Student: The target is UPF0235 protein E3J40_04600, from Dehalococcoidia bacterium.

Target sequence: MEKEQVIVWVRVQPNASRNEVLGFKNGVLRVRIAAPPIKGKANQELIQYFSHILGIKKSTLTIAKGTTSKRKALGISGLTPDQVREQLAKLAMPKKGRPPV

Starting antibody Fv: VH: EVQLQESGPSLVKPSQTLSLTCSVTGDSKSGKNGSWIRKFPGNKLEYMGYIGVSGNTKYHPSLKSRISITRDTSKNQHYLQLSSVTTEDTATYYCANVNQDYWGEGTLVTVSA VL: DIVLTQSPATLSVTPGDSVSLSCRASQSVDSYLHWYQQKSHESPRLLIKYASTRESGIPSRFSGSGSGTDFTLSINSVETEDFGMYFCQQAKSSIQTFGGGTKLEIK

Predicted structure:
């Protein structure tokens, strides 16, 4: 059992023009992903995107649940729970009233 | 593979500001965040603080009036400044990514008159 | 703010002995505790992550156990290259903390 990864529930909006964190809604992080929702391409892009914005290796990121669903459990082992919470909260802050998806 | 290297002076006079640079190379994005740790004589380790991907910082409470961690993401570098140093700041200084998967080699900084 | 207390401070053993090193946290860190080895003139080396998961390349004689506030690093049949300092680190809070270390030395 993967006990000690930090789990972040995300809802992925694929086919976006760019990768973007939109914000939290009901404890789920809304994310736009610039990849089609086919054959794991959106999952690969999600992992690559979070590797980039969190500054950690892709190998420390997993999709623990929801591999074929838009709602996914992203497992993060490259940061502490408090670090993940703090960094994602900053990235998820809305700007110019952009609505969460 | 990711490599981190500290650089800066090895000798600093009391009351001055200690300034160190961490240079990050390799195929990861670990230069966008980082942390600083120091080891005192006597083998005690202290996590000094970090800078996150968004530029936010957190510092050890005992250092918060004297420490600044900054970065230049275009250079894959982050920086430590520690002001008003005393001989008690003599230590080996390490840079690392935020979760210490990668450590630099460490650089000994001696604070002496 | 989370204080880690390691004991004993020094552990003198003969190669071949099996040993246990203790780390106690002032408050629960769940399983967010890592163990490092540091030999003279080297950077710390991660041995065990998340209380019990051995890092790739670490010999199987190293193992970790515990959760919450009480943690143990065990070394079965100490080898000569194992002498040095051992640190625990809590990785739950944003400002991580280290224990004071246990020196493993030859008897």
């Amino acid at each position: 059992m993967e006990k000690e990864q930090v789990i972040v529930w995300v809802r992925v909006q694929p086919n976006a023009s760019r990768n973007e964190v939109l914000g939290f809604k009901n404890g789920v992080l809304r994310v736009r992903i610039a990849a089609p929702p086919i054959k794991g391409k959106a999952n690969q892009e999600l992992i690559q995107y979070f590797s980039h914005i969190l500054g950690i290796k892709k190998s420390t990121l997993t999709i623990a649940k929801g591999t074929t669903s838009k709602r996914k459990a992203l497992g993060i082992s490259g940061l502490t729970p408090d670090q993940v919470r703090e960094q994602l909260a900053k990235l998820a802050m809305p700007k110019k009233g952009r609505p969460p998806v | 593979e990711v490599q981190l290297q500290e650089s800066g002076p090895s000798l600093v006079k009391p009351s001055q500001t200690l300034s160190l640079t961490c240079s990050v190379t390799g195929d990861s994005k670990s230069g966008k965040n980082g942390s600083w740790i120091r080891k005192f004589p006597g083998n005690k380790l202290e996590y000094m603080g970090y800078i996150g991907v968004s530029g936010n910082t957190k510092y050890h409470p005992s250092l918060k009036s004297r420490i600044s961690i900054t970065r230049d993401t275009s250079k894959n570098q982050h920086y430590l400044q520690l002001s008003s140093v005393t001989t008690e700041d003599t230590a080996t200084y390490y840079c690392a990514n935020v979760n210490q998967d990668y450590w630099g080699e460490g650089t000994l900084v001696t604070v002496s008159a | 703010d989370i204080v880690l207390t390691q004991s004993p401070a020094t552990l003198s053993v003969t190669p071949g002995d099996s040993v246990s090193l203790s780390c106690r946290a002032s408050q629960s860190v769940d399983s967010y505790l890592h163990w490092y080895q540091q030999k003279s003139h080297e950077s710390p080396r991660l041995l065990i992550k998340y209380a019990s998961t051995r890092e790739s390349g670490i010999p199987s004689r190293f193992s970790g156990s515990g959760s919450g506030t009480d943690f143990t690093l065990s070394i079965n049949s100490v080898e000569t290259e194992d002498f040095g300092m051992y640190f625990c680190q809590q990785a739950k809070s944003s400002i991580q903390t280290f224990g004071g270390g246990t020196k493993l030395e030859i008897k």

Tutor: All the structures and binding outcomes here come from computation, and none from measurement.

Student: Numbering each chain sequentially, what does VH Y50I + VL A91G do?

Tutor: It is predicted to weaken binding. In the parent sequence, VH Tyr50 rests against target Gln83 and hydrogen-bonds to Glu86, while VL Ala91 grazes target Thr80 and Pro81. Isoleucine lacks tyrosine's ring and hydroxyl, which may matter, but the variant has no reliable pose to confirm that.

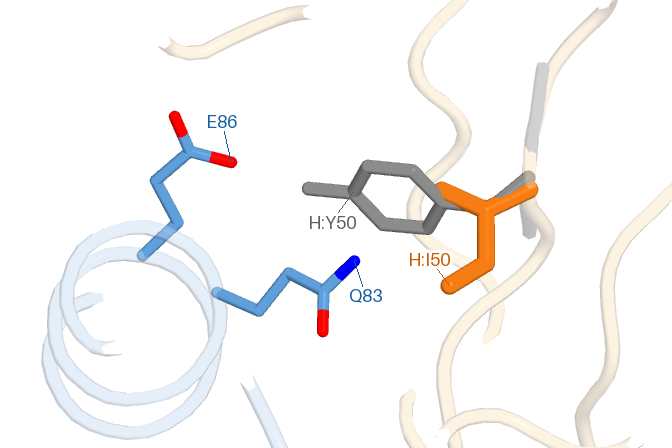
VH Y50I is overlaid on the parent's pose near target Gln83 and Glu86, with the old side chain gray, the new one orange and target residues blue. Only one of the repeated predictions is pictured each time, with dashes for its possible hydrogen bonds; only those that persist from model to model count as bonds in the text.

Student: What about VH G52K with VL S31D + A91F + S94R?

Tutor: That variant is a poorer predicted binder. The parent's VL Ser31 and Ser94 hydrogen-bond to target Glu4 and Glu86, respectively. Aspartate could repel Glu4, and the other edits add bulk close to the target, though with the new placement uncertain these are only inferences.

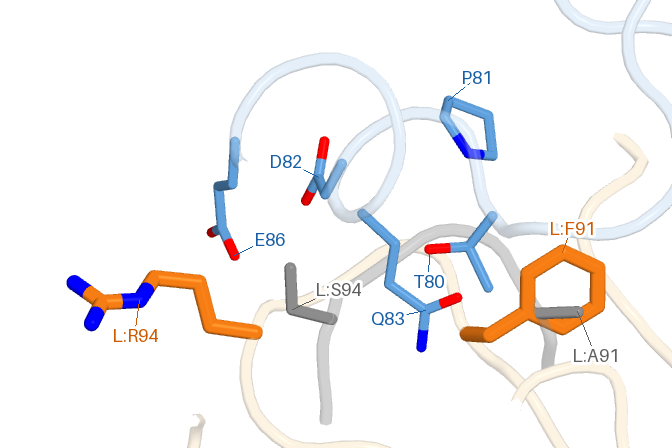
VL S94R + A91F is overlaid on the parent's pose beside target Thr80, Pro81, Asp82, Gln83 and Glu86.

Student: And VH N33K + S54G?

Tutor: The pair is predicted to diminish binding. It replaces VH Asn33, which hydrogen-bonds to the backbone of target Gly55, and VH Ser54, which lies against target Lys90. Lysine may be too long to keep that bond, but the variant's contacts cannot be trusted.

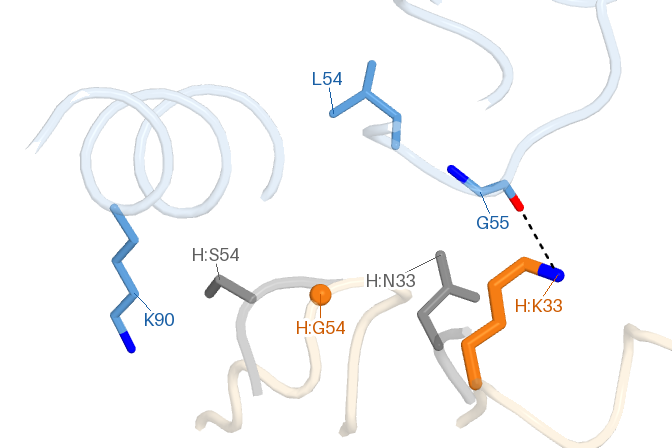
VH N33K + S54G appears with target Leu54, Gly55 and Lys90.

Student: How does VH G31S + N33W fare?

Tutor: It is predicted to strengthen binding greatly, and becomes the parent sequence. VH Ser31 bonds to the backbone of target Gly55, where glycine had no lasting contact. VH Trp33 bonds to the backbone of target Leu54 and covers Gly55, Leu79 and Gln83. Tryptophan pairs a hydrogen-bond donor with a broad ring, which plausibly suits exposed backbone beside a leucine, although the two edits share the credit.

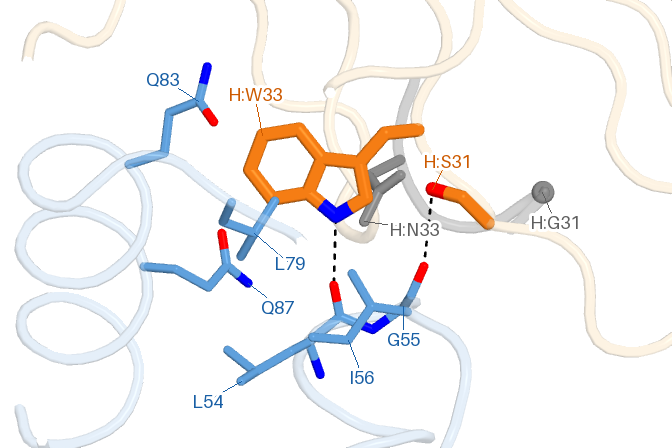
VH G31S + N33W is shown with target Leu54, Gly55, Leu79 and Gln83.

Student: What happens with VH S31G + W33L?

Tutor: Predicted binding weakens sharply. The bond from VH Ser31 disappears, and VH Leu33 only brushes target Gly55. Leucine has neither a donor nor a flat ring, so hydrophobicity alone seems insufficient, at least without the serine.

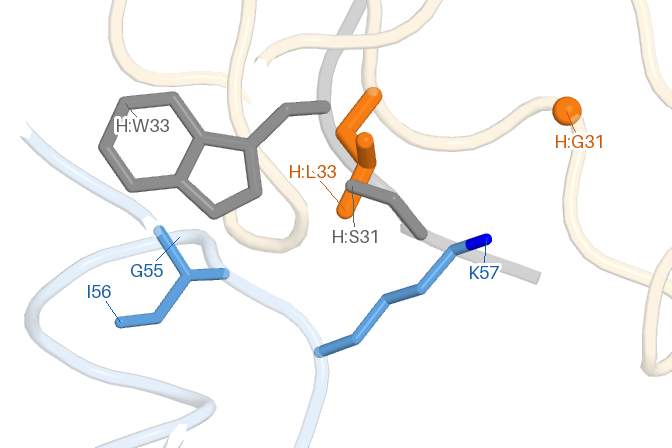
VH S31G + W33L is drawn near target Gly55, Ile56 and Lys57, with the parent overlaid on the variant's pose.

Student: And VH D27W + N56T?

Tutor: Predicted binding is essentially unchanged, so the parent sequence stays. VH Thr56 gains a hydrogen bond to target Lys90, whereas asparagine only skimmed Gln87. VH Trp27 finds no stable partner, losing aspartate's faint contact with target Lys57. These effects may be small or may cancel.

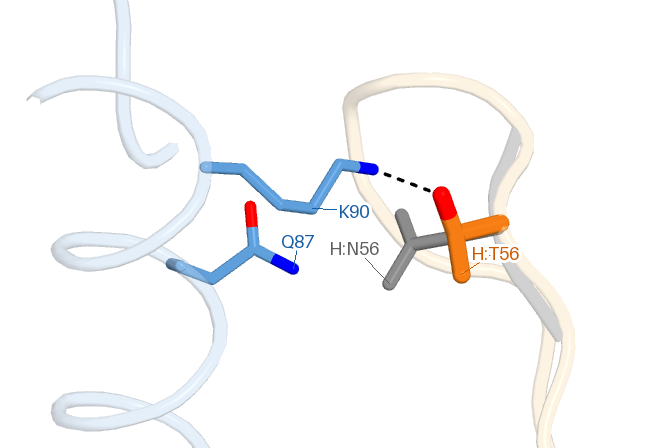
VH N56T appears beside target Gln87 and Lys90.

Student: What does VL Y32S + S93D do?

Tutor: It gives a much poorer predicted binder. VL Tyr32 lies against target Val6 and Pro81, contacts that the small serine loses. VL Asp93 keeps the backbone bond to target Thr80 but brings a negative charge near Asp82, and VL Lys92 loses its backbone bond to that same aspartate. Lost packing and repulsion probably both contribute.

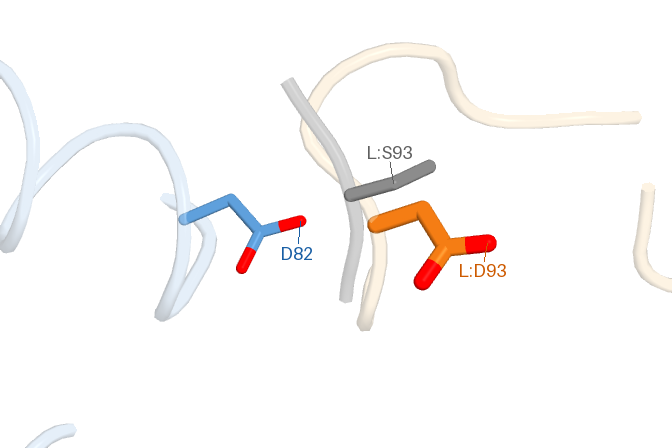
VL S93D is shown next to target Asp82.

Student: How about VL Y32V + S94K?

Tutor: This is predicted to diminish binding severely, and no dependable pose emerges. Valine may be too short to replace the VL Tyr32 ring. Lysine looks complementary to target Glu86, but it replaces a compact serine that already hydrogen-bonds there.

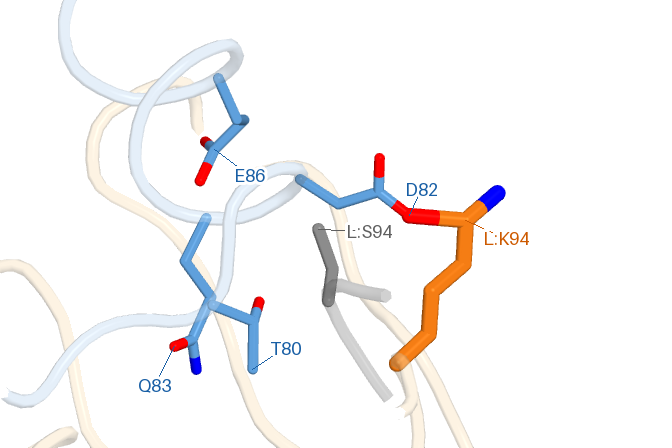
VL S94K is drawn with target Thr80, Asp82, Gln83 and Glu86.

Student: What comes of VH Y50W + VL Y50P?

Tutor: The variant is a better predicted binder, and both edits carry forward. VH Trp50 sits on target Gln83 as tyrosine did. VL Pro50 still touches target Glu4 but gives up a bond to the Ser77 backbone, while VL Tyr32 gains contact with Glu4. A larger ring or a closer fit around Glu4 could help, though the contacts do not clearly explain the gain.

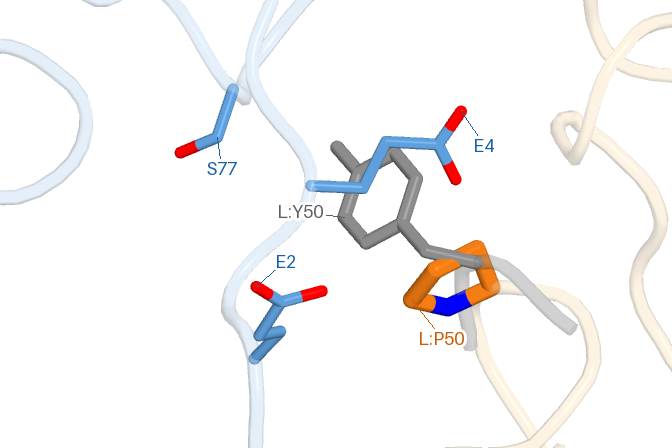
VL Y50P appears with target Glu2, Glu4 and Ser77.

Student: And VH S30F + VL S94R?

Tutor: Together they are predicted to weaken binding greatly, despite attractive new contacts. VH Phe30 spreads over target Gly55, Ile56 and Lys57, where serine hardly reached, and VL Arg94 forms salt bridges with target Asp82 and Glu86. However, the backbone bond from VL Ser94 to target Gln83 goes, and VH Trp33 loses its hold on target Leu54 and Gly55. The new contacts seem to displace more valuable ones.

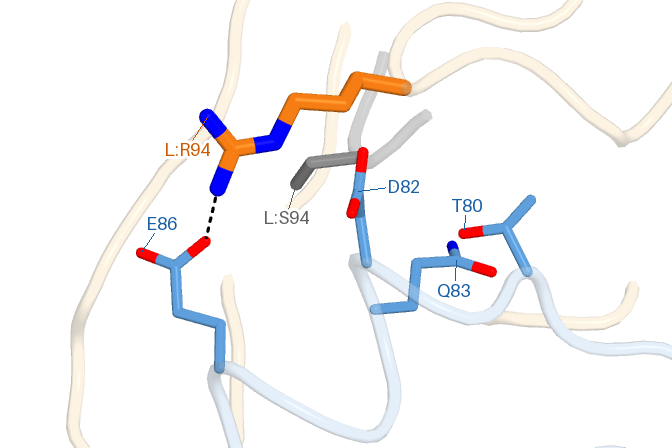
VL S94R is shown among target Thr80, Asp82, Gln83 and Glu86.

Student: What about VH W50F with VL Y32R + A91V + K92Y?

Tutor: That is a far poorer predicted binder, whose position on the target is unresolved. In the parent sequence, VH Trp50 contacts target Gln83, and VL Tyr32 lies on target Glu4 and Pro81 while bonding to the Gln5 backbone. VL Ala91 and Lys92 face the target stretch around Thr80. Disturbing any of these could be responsible.

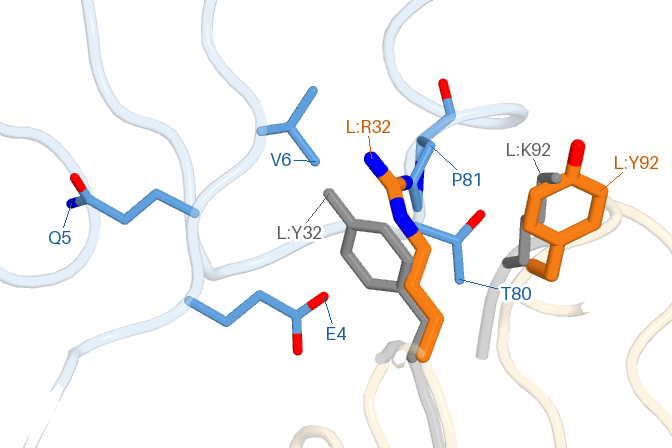
VL Y32R + K92Y is overlaid on the parent's pose near target Glu4, Gln5, Val6, Thr80 and Pro81.

Student: How does VL S31K + Y32V + K92H + S93N compare?

Tutor: It is predicted to diminish binding greatly, and cannot be placed reliably. It removes the VL Ser31 hydroxyl that bonds to target Glu4 and alters both residues whose backbones bond to target Thr80. Like the other variants lacking VL Tyr32, it suggests that this ring matters, although none changes it alone.

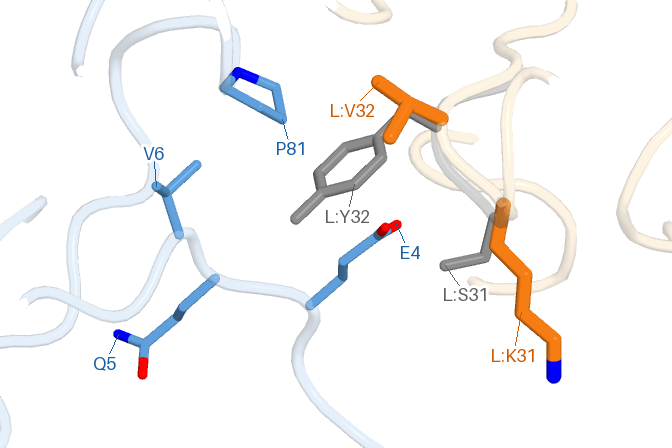
VL S31K + Y32V is overlaid on the parent's pose beside target Glu4, Gln5, Val6 and Pro81.

Student: And VH V98I + VL K92N?

Tutor: Binding is predicted to weaken. VH Ile98 presses against target Leu79 and Gln83, which valine only grazed, and VL Asn92 retains the backbone bonds to target Thr80 and Asp82. The contacts leave this decline unexplained.

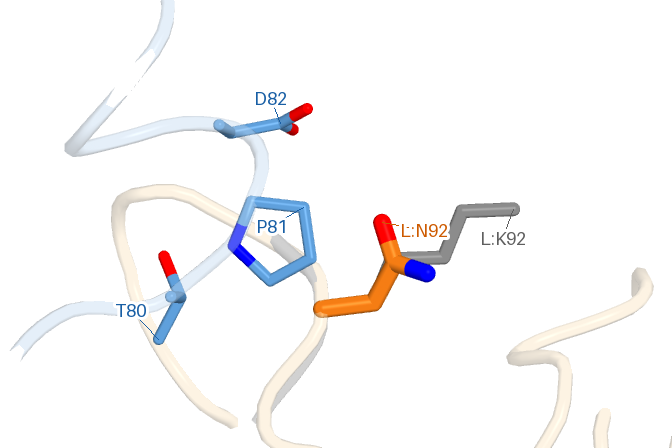
VL K92N appears with target Thr80, Pro81 and Asp82.

Student: What does VH V53G + N56D + V98N + N99A do?

Tutor: It is predicted to boost binding, and becomes the parent sequence. VH Asp56 turns marginal contacts into a hydrogen bond with target Gln87 and a salt bridge with Lys90. VH Asn98 bonds to target Gln83 and the Gly78 backbone, which valine's side chain cannot do. Meanwhile, the smaller VH Gly53 loses most contact with target Leu54 and Gly55, as does VH Ala99 with target Gly78. The polar gains plausibly outweigh that lost packing, but no edit is isolated.

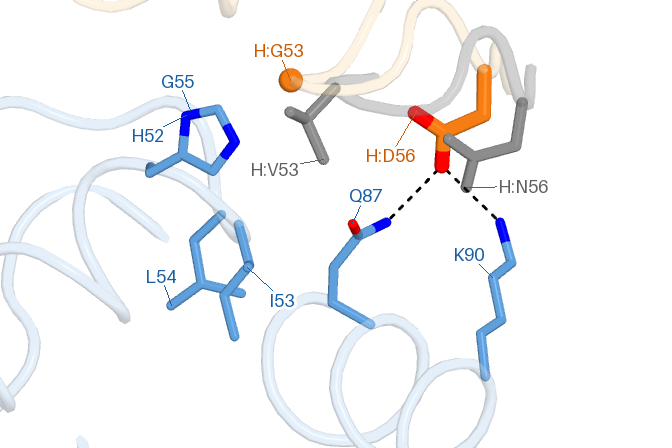
VH V53G + N56D is drawn with target Leu54, Gly55, Gln87 and Lys90.

Student: What about VH K32E + VL K92Y?

Tutor: The result is a much poorer predicted binder, with no trustworthy pose. Both lysines hydrogen-bond through their backbones, VH Lys32 to target Gly55 and VL Lys92 to target Thr80 and Asp82. VL Lys92 also leans on target Pro81. Side chains can influence loop shape and local charge, so even a backbone contact may be sensitive to an edit.

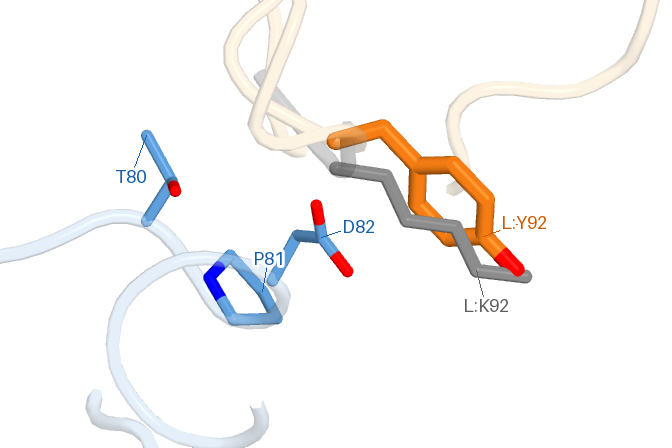
VL K92Y is shown beside target Thr80, Pro81 and Asp82.

Student: Which design comes out best overall?

Tutor: The one carrying VH G31S + N33W + Y50W + V53G + N56D + V98N + N99A and VL Y50P. It is a far better predicted binder than the start, with a confidently modelled interface.

Its sequence: VH: EVQLQESGPSLVKPSQTLSLTCSVTGDSKSSKWGSWIRKFPGNKLEYMGWIGGSGDTKYHPSLKSRISITRDTSKNQHYLQLSSVTTEDTATYYCANNAQDYWGEGTLVTVSA VL: DIVLTQSPATLSVTPGDSVSLSCRASQSVDSYLHWYQQKSHESPRLLIKPASTRESGIPSRFSGSGSGTDFTLSINSVETEDFGMYFCQQAKSSIQTFGGGTKLEIK

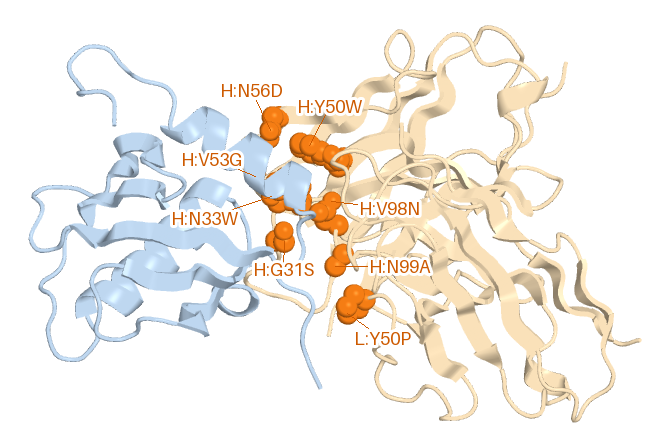
The whole final complex has the target in pale blue, the binder in pale orange and side chains that differ from the start as orange spheres.

Student: So what does this target want from a binder?

Tutor: On VH, the predictions favor Ser31 and Trp33 together, bonding to the target backbone at Gly55 and Leu54, with the broad ring covering Leu79 and Gln83. They also favor an aromatic residue at VH position 50 against target Gln83, and well-matched polar partners: VH Asp56 for target Gln87 and Lys90, VH Lys58 for target Glu86, and VH Asn98 for target Gly78 and Gln83.

On VL, they favor keeping Tyr32 against target Glu4 and Pro81, with VL Pro50 also beside that glutamate. VL Lys92, Ser93 and Ser94 supply backbone bonds along target Thr80 to Gln83.

Because the edits all come in groups, the cautions are tentative. The predictions disfavor replacing VL Tyr32 or Lys92, putting a long basic side chain at VL position 94, placing an acid near target Asp82, and adding bulk at the expense of existing backbone hydrogen bonds.